# A Minibinder on RecO: Reading an Interface Mutation by Mutation

The target is RecO, a bacterial protein that takes part in DNA repair. The binder is a 63-residue minibinder built from helices. The structures and the binding effects described here are all computed, not measured, and could be wrong.

Target sequence: MRDAETQGLVLYSRNYKEKDKLVKIFTESFGKRMFFVKNFGKSPYASSLQAFTDGKLTATINDGGFSFIEDVSEVVVYKNISSDIFINAHASYIISLADAAISDNQYDPGLYGFLKRSLELLDQGFDMEVVTNIFELQVLHRFGISLNFSECAFCHKTVGPFDFSYKFSGCLCPQHFDEDLRRSHLDPNVIYLVNLFQEISLDELKKISIKADMKLKIRQFIDGLYDEYVGIHLKSKKFLDGMSGWADIMK

Starting binder sequence: MTKDEREDEKIRELSEILVEELKEGTDAWELLFRLFVRALRKAGKGEMLKRILKEVREEAERR

The two are predicted to dock like this:
């Protein structure tokens, strides 16, 4: 048990007893922590402790139980995430994925910063599929997955076109396509873009346009990687997948 | 299957996810559900929405 200051991003809150809440916060300094908030509706911090809210916490941090909030300041609220169903669905998935990627109490200020920056870009109107794909690819190493999309697995040639091979967990150049007759048969631009997304800094990301058919190919490829190497099934992802064609319903 | 029937089926599938996750009662899922309700109203899916809201109310009363 220790008093501390840390940045924190609220992942969610849930009811606890009649008037209280448990608030799960991804803190920069102490990992994910569960905070108990007595009589939440009367708390001076209630508006600052909602999902997708980021701020500076003054808190009592407890390793073996609930933590407690003393103050929340410098609060950031993501208005577009909170008001747009498409942006919210992407943000919800990204948060769920970050939550799945690390254990409770695991110190990971890099993931905290990466998650916060991803939410900022979503809220600022960057391409939500692109931001999500970048997050998915760059978080893979926290699941213990390291994939090289920049070279052939056999000859280390760095000039494409490339295809992906699950047999070799890597890319094949045309001279080595016959090493895996069940290779993915991807559009080579999928590998090119995935490699770019794996290496790009979110601070360097510009608003770009990717054609819808290419986005679908990228989505299907990343889904395949997650199905093969990670094996998680998040309800937020299932909801996001079900949003396909939703724009026609909305008209 | 008609266009309306396909849309209603997709809406039902999404609502099933939301209704199940609302049992846990997190504010993140409650927000997504509220946005879903707003979207259904704008899309003119009032009859589907009535059924969904009744199901949610009945589930909450059981708890």
């Amino acid at each position: 048990m220790r008093d501390a200051e840390t940045q924190g991003l609220v992942l969610y809150s849930r009811n606890y007893k009649e008037k209280d809440k448990l608030v799960k916060i991804f803190t920069e300094s102490f990992g994910k922590r569960m905070f108990f908030v007595k009589n939440f509706g009367k708390s001076p911090y209630a508006s600052s402790l909602q999902a997708f809210t980021d701020g500076k916490l003054t808190a009592t941090i407890n390793d073996g139980g609930f933590s407690f909030i003393e103050d929340v300041s410098e609060v950031v609220v993501y208005k577009n995430i909170s008001s747009d169903i498409f942006i919210n669905a992407h943000a919800s998935y990204i948060i769920s994925l970050a939550d799945a990627a690390i254990s409770d109490n695991q110190y990971d200020p890099g993931l905290y910063g990466f998650l916060k920056r991803s939410l900022e870009l979503l809220d600022q109107g960057f391409d939500m599929e692109v931001v999500t794909n970048i997050f998915e690819l760059q978080v893979l190493h926290r699941f213990g997955i390291s994939l090289n999309f920049s070279e052939c697995a056999f000859c280390h040639k760095t000039v494409g076109p490339f295809d992906f091979s699950y047999k070799f967990s890597g890319c094949l150049c045309p001279q080595h396509f016959d090493e895996d007759l069940r290779r993915s048969h991807l559009d080579p631009n999928v590998i090119y873009l995935v490699n770019l997304f794996q290496e790009i800094s979110l601070d360097e990301l510009k608003k770009i346009s990717i054609k819808a058919d290419m986005k679908l190919k990228i989505r299907q490829f990343i889904d395949g990687l997650y199905d093969e190497y990670v094996g998680i099934h998040l309800k937020s992802k299932k909801f996001l997948d079900g949003m396909s064609g939703w724009a026609d319903i909305m008209k | 299957m008609t266009k309306d029937e396909r849309e209603d089926e997709k809406i039902r599938e999404l609502s099933e996810i939301l209704v199940e996750e609302l049992k846990e009662g997190t504010d993140a899922w409650e927000l997504l559900f509220r946005l879903f309700v707003r979207a259904l109203r704008k899309a003119g899916k009032g009859e589907m929405l009535k059924r969904i809201l009744k199901e949610v109310r009945e589930e909450a009363e059981r708890r």

The target site is mostly greasy. Its helices offer I85, F239, M243, W246, I249 and M250, with the positively charged K235 and K238 close by. A second patch, made of strand and loop residues, includes Y12, S13, A51 and F52.

In the starting model, the binder's helix 1 laid I11, L14, I17 and L18 against the greasy helices. Helix 2 added L32, L35 and F36, while D27, at its beginning, hydrogen-bonded with S13 and A51. Each variant below is compared with the best design so far, which at first is the starting design.

## E21Q and L35Q

This variant changed two binder residues. E21, on helix 1, touched the target's K235. L35, on helix 2, packed against S82, S83, I85 and N88. Flagging E21Q with L35Q: probably looser than the best design so far, so neither mutation was kept. Q21 still reached K235 and gained a hydrogen bond to its backbone. Q35 gained one to the backbone of S82 but lost N88. One plausible reason is that a polar side chain at 35 gave up greasy packing, though the pair cannot be separated.

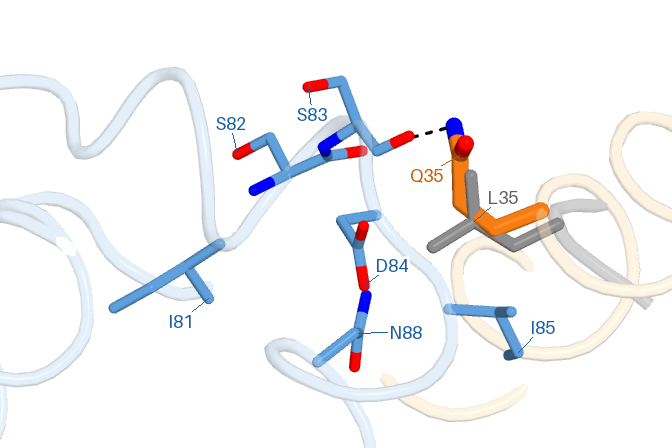
Close-up of L35Q near target residues I81, S82, S83, D84, I85 and N88, with the old side chain gray, the new one orange and the target's residues blue. These views use one predicted model apiece and draw its polar contacts as dashes; some don't hold up in repeat predictions, and the text doesn't count them.

## E21D

Here E21 was changed alone, to an acid one carbon shorter. The original side chain rested on K235. The binder bearing E21D was predicted to stick to the target much worse than the best design so far, and the mutation was dropped. The model gave no trustworthy placement for the variant, so there are no new contacts to interpret. The negative charge was retained, so loss of charge cannot be the explanation.

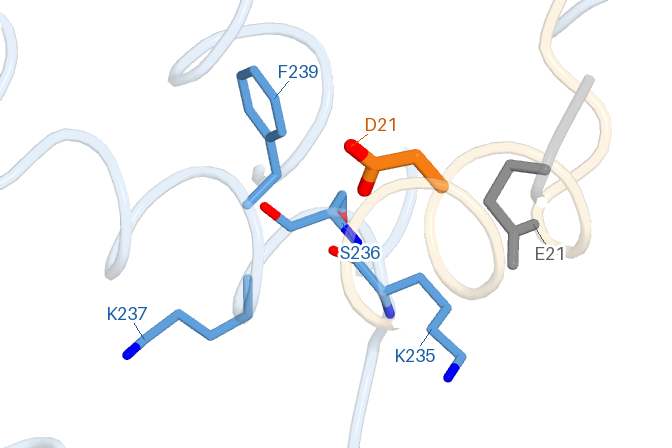
Close-up of E21D, laid onto the earlier design's pose, near target residues K235, S236, K237 and F239.

## L32P and V37I

Both mutations fell on helix 2. L32 packed on the target's F239, while V37 had no steady contact with the target. With L32P and V37I, the binder was predicted to hold the target far less firmly, and the best design so far stayed as it was. P32 only grazed I85, N88 and S92, and I37 still touched nothing steadily. D27 also lost its hydrogen bond to the backbone of A51. Proline tends to disrupt helices, which may be the cause, but the two changes were not tested apart.

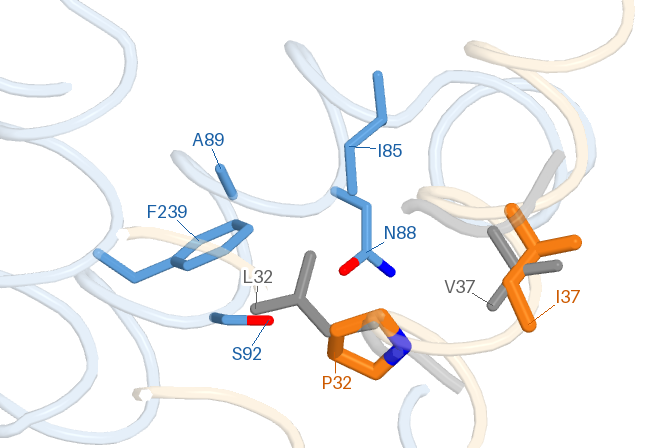
Close-up of L32P and V37I near target residues I85, N88, A89, S92 and F239.

## D27I and F36H

D27 packed on Y12, S13 and A51. Its side chain hydrogen-bonded to S13 and to the backbones of S13 and A51, and its own backbone bonded to that of S13. F36, further along helix 2, packed on I85 and W246. Flagging D27I with F36H: probably much looser than the best design so far, and neither was carried forward. I27 kept only the backbone-to-backbone bond and packing on S13, plus a new touch on K21. H36 bonded to W246 but lost I85. Isoleucine's side chain cannot hydrogen-bond, a likely cost at 27, though F36H may share the blame.

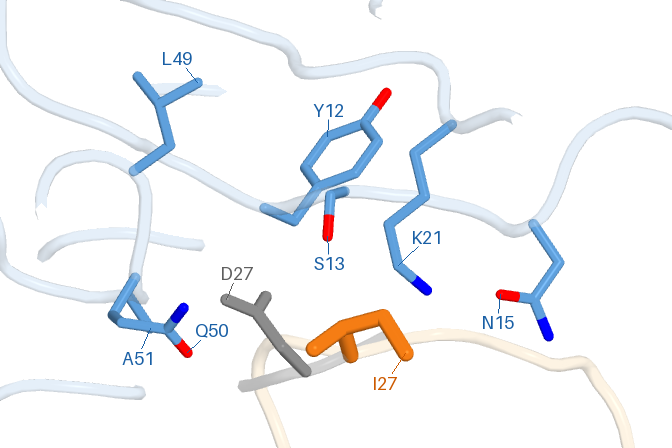
Close-up of D27I near target residues Y12, S13, N15, K21, L49, Q50 and A51.

## L32I

This single mutation swapped one greasy side chain for another of the same size but different branching. L32 had packed on F239. The binder bearing L32I was predicted to stick to the target about as well as the best design so far, and the mutation was not carried forward. I32 kept the contact with F239, and W29 of the binder now touched it too. The similar size and greasiness probably explain the near tie.

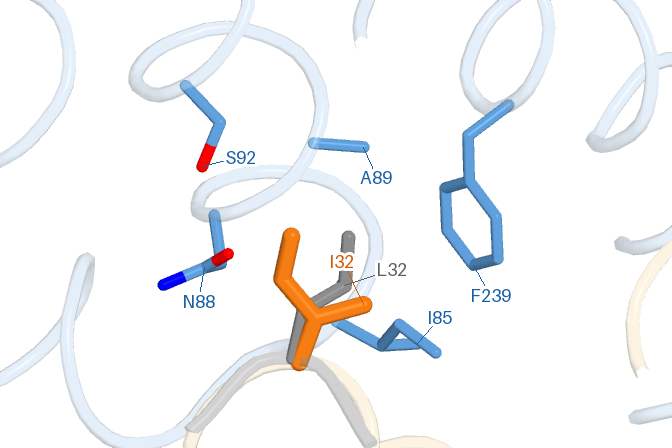
Close-up of L32I near target residues I85, N88, A89, S92 and F239.

## L32Y and A39E

L32 again started on F239. A39, also on helix 2, packed on W246 and M250. With L32Y and A39E, the binder was predicted to hold the target far less firmly, so both were dropped. Y32 still packed on F239, but L18 of the binder lost its contact there. E39 touched I85 and M250, left W246, and came close to the target's D84. Two negative charges near each other repel, which may have hurt, but the larger Y32 could be equally to blame.

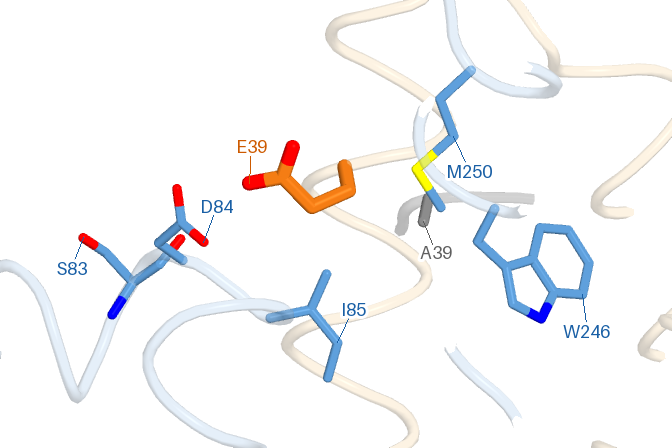
Close-up of A39E near target residues S83, D84, I85, W246 and M250.

## E7Q

E7, on helix 1, packed against I249. The mutation to glutamine removed its charge while keeping nearly the same size and shape. Flagging E7Q: probably indistinguishable from the best design so far, which was left unchanged. Q7 still packed on I249. It seems that the negative charge at 7 contributed little.

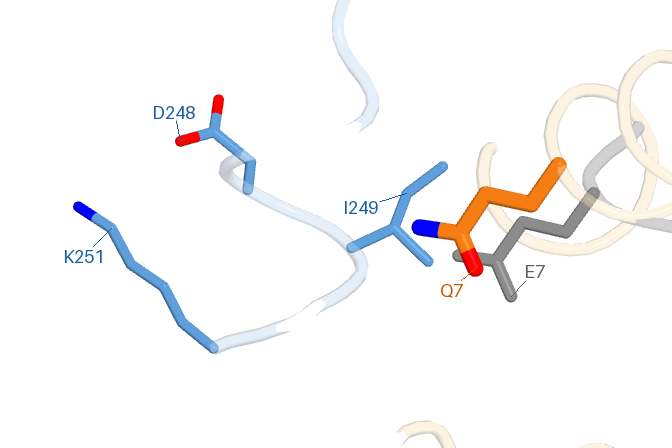
Close-up of E7Q near target residues D248, I249 and K251.

## L32F and R38Q

L32 packed on F239, and R38, further along helix 2, only brushed S83. The binder bearing L32F and R38Q was predicted to stick to the target worse than the best design so far, and neither mutation was kept. F32 reached I85 as well as F239, while Q38 made no steady contact. Elsewhere, L18 let go of F239 and L14 of G242. The bulkier ring may have displaced its neighbors on helix 1, although R38Q cannot be ruled out as a contributor.

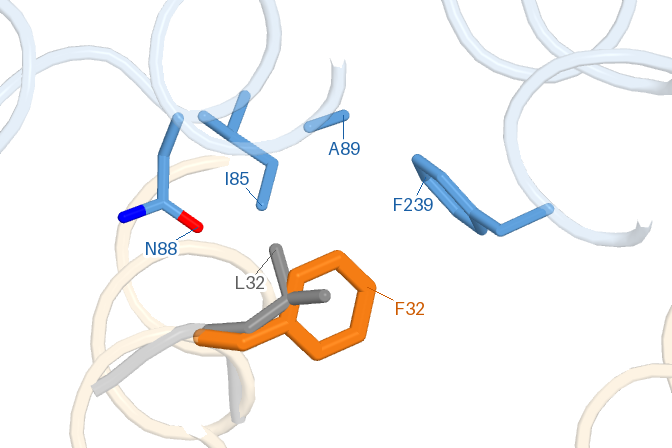
Close-up of L32F near target residues I85, N88, A89 and F239.

## K45E

K45 sits in the loop after helix 2 and made only a light contact with I249. This mutation reversed its charge. With K45E, the binder was predicted to hold the target far less firmly, so K45 stayed. The model offered no dependable placement for the variant. So slight an original contact does not explain so large a drop.

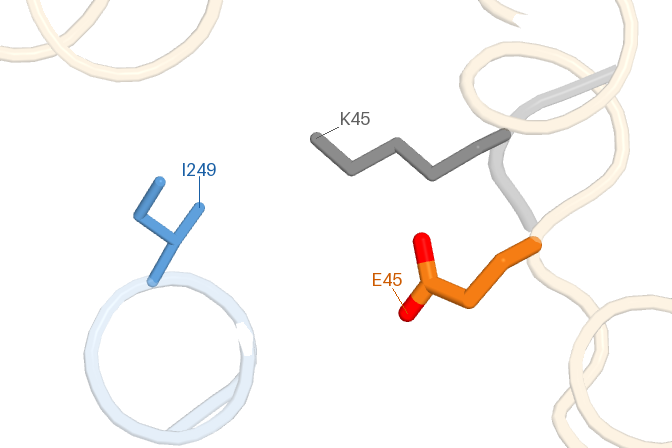
Close-up of K45E near target residue I249.

## I11Y and D27Q

I11, on helix 1, packed on I249, and D27 made its network of bonds with S13 and A51. Flagging I11Y with D27Q: probably much looser than the best design so far, and both were rejected. Y11 moved its packing to W246. Q27 kept a hydrogen bond to S13 and touched Q50, but lost the bonds involving the backbones of S13 and A51. That loss is a reasonable suspect, with the bulkier Y11 as another.

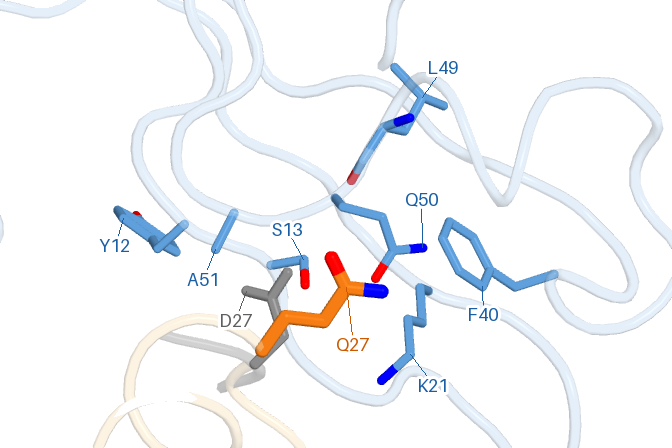
Close-up of D27Q near target residues Y12, S13, K21, F40, L49, Q50 and A51.

## E7R

At position 7, E7 still lay against I249, and this mutation replaced its negative charge with a positive one on a longer side chain. The binder bearing E7R was predicted to stick to the target much worse than the best design so far, and it was not carried forward. No reliable arrangement emerged from the model. Since neutral Q7 had been tolerated, the added positive charge or the extra length is the likelier problem.

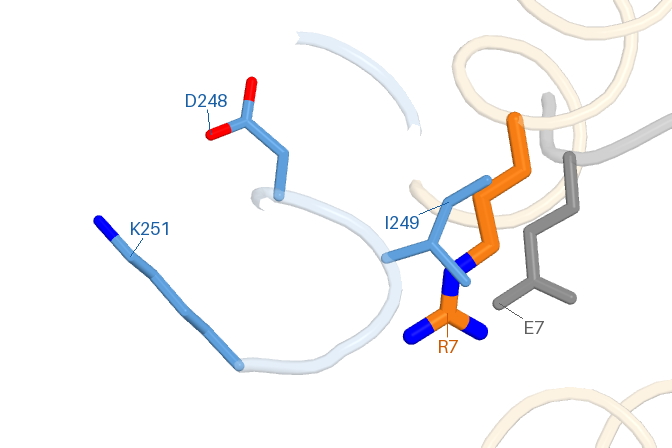
Close-up of E7R near target residues D248, I249 and K251.

## E7W

The same residue, packed on I249, was next changed to a large aromatic one. With E7W, the binder was predicted to hold the target far less firmly, and E7 was retained. Again the model produced no placement worth reading in detail. Tryptophan is much larger than glutamate or glutamine, so this position may simply lack room for it.

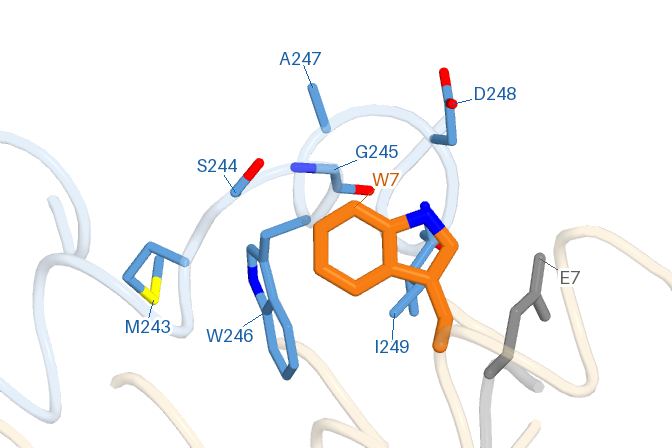
Close-up of E7W, laid onto the earlier design's pose, near target residues M243, S244, G245, W246, A247, D248 and I249.

## L18N

L18, on helix 1, packed on the target's F239. The mutation put a smaller, polar side chain there. Flagging L18N: probably far looser than the best design so far, so L18 was kept. The variant had no dependable modelled pose. Asparagine is a poor partner for a greasy aromatic ring, which probably accounts for the drop.

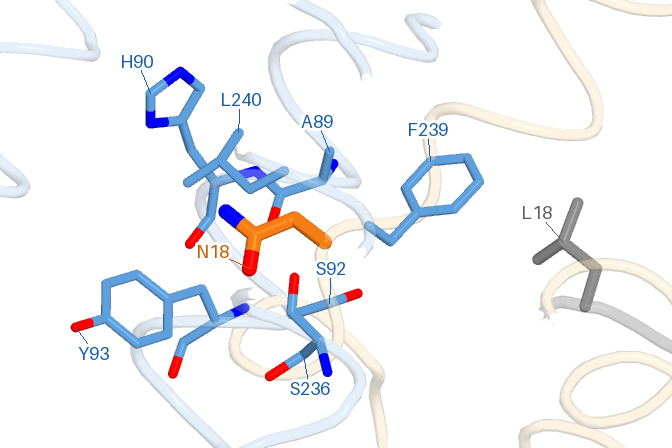
Close-up of L18N, laid onto the earlier design's pose, near target residues A89, H90, S92, Y93, S236, F239 and L240.

## E21V

E21 packed on K235, and valine replaced it with a shorter, uncharged, greasy side chain. The binder bearing E21V was predicted to stick to the target better than the best design so far, and it became the new best. V21 itself only skimmed K235. Meanwhile E20 of the binder formed a salt bridge with K238, and E24 packed on K235. Acids on either side may have made a charge at 21 dispensable.

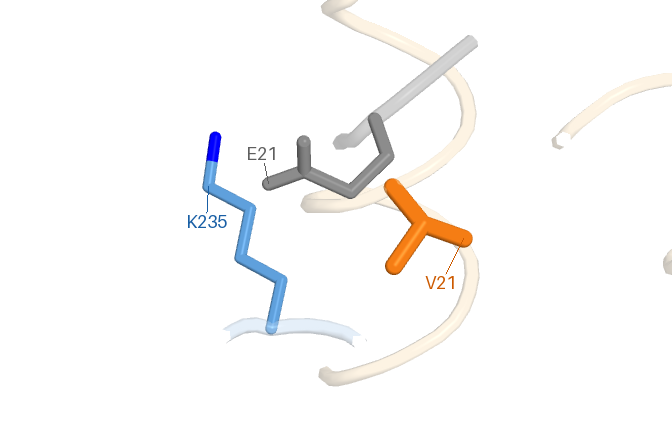
Close-up of E21V near target residue K235.

## L32W

From here on, V21 was part of the background. In that design L32 packed on I85 and F239. With L32W, the binder was predicted to hold the target far less firmly, so the mutation was discarded. W32 touched more of the target, reaching I85, A89, F239 and M243. More contacts did not mean better predicted binding, and the sheer bulk of tryptophan is the likeliest fault.

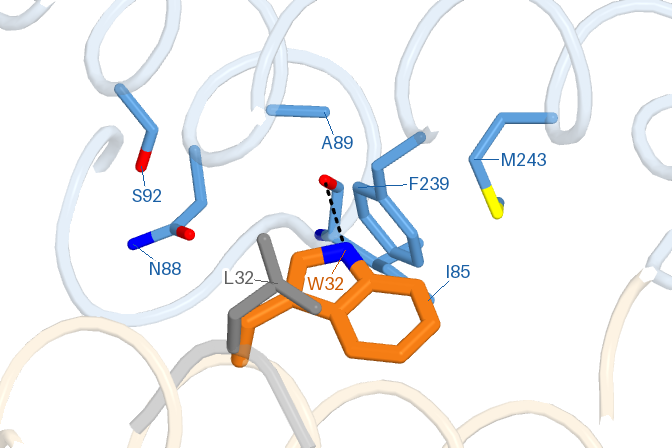
Close-up of L32W near target residues I85, N88, A89, S92, F239 and M243.

## L32A and I52F

L32 packed on I85 and F239, while I52, on helix 3, packed on W246. This variant shrank the first and enlarged the second. Flagging L32A with I52F: probably tighter than the best design so far, so both were carried forward. A32 kept F239 but lost I85, and F52 made no steady contact with the target. On helix 1, L14 gained G242 and M243, and I11 gained W246. A smaller residue at 32 may have let helix 1 pack more fully, but the pair was never split.

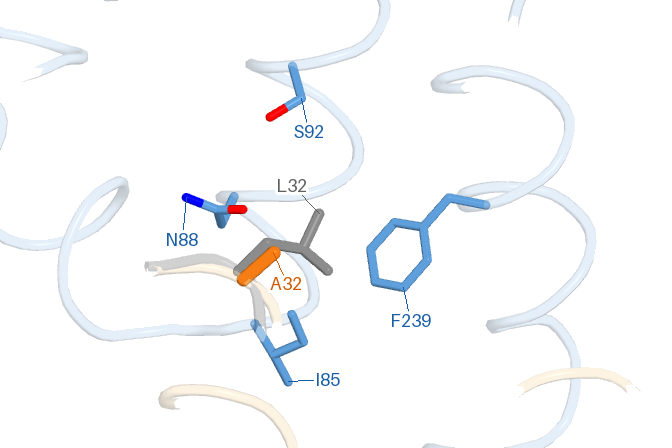
Close-up of L32A near target residues I85, N88, S92 and F239.

## F36Q

In the design now carrying V21, A32 and F52, F36 on helix 2 packed on I85, M243, W246 and M250. The binder bearing F36Q was predicted to stick to the target worse than the best design so far, and F36 stayed. Q36 kept I85 and M243 and hydrogen-bonded to W246, but lost M250. One polar bond probably did not repay the loss of a greasy aromatic ring.

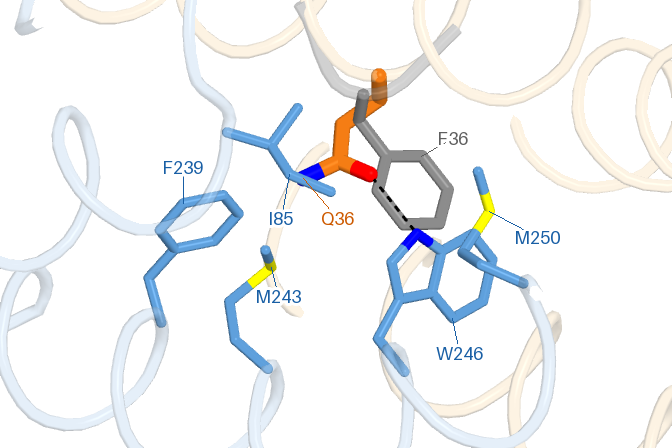
Close-up of F36Q near target residues I85, F239, M243, W246 and M250.

## The best design overall

The best design overall carried E21V, L32A and I52F, and its predicted binding was far better than that of the starting design.

Final binder sequence: MTKDEREDEKIRELSEILVEVLKEGTDAWELAFRLFVRALRKAGKGEMLKRFLKEVREEAERR

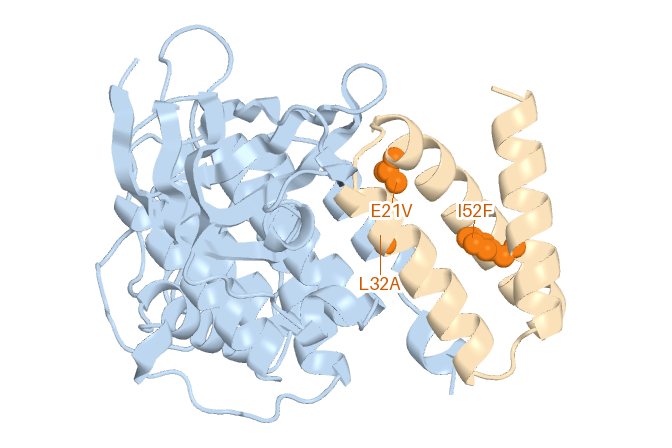
The whole final complex, with the target pale blue, the binder pale orange and the side chains that differ from the start shown as orange spheres.

## What this target wants from a binder

The predictions favor a greasy face on helix 1. I11, L14, I17 and L18 cover F239 and W246, with I17 also touching K238. L18 has the clearest support, since asparagine there was predicted to be far worse. On helix 2, F36 should stay large, greasy and aromatic: glutamine alone was predicted to weaken binding, and histidine failed alongside another change. L35 probably belongs there too, though its only replacement was tested as part of a pair.

Position 32 favors modest size. Isoleucine matched leucine, and tryptophan was much worse despite its extra contacts. Phenylalanine, tyrosine and proline also fared badly, and alanine well, but each of those came with a second mutation.

At the strand and loop patch, D27 looks valuable for its bonds to S13 and A51. Both replacements lost some of them and did much worse, though always in company.

Near K235 and K238, acids at 20 and 24 suit the positive charges, while position 21 favors valine over glutamate and disfavors aspartate. Position 7 tolerates glutamate or glutamine but not arginine or tryptophan. K45 is best left alone, even though its contacts do not show why. Above all, avoid polar groups against the greasy patch and oversized side chains where the helices fit closely.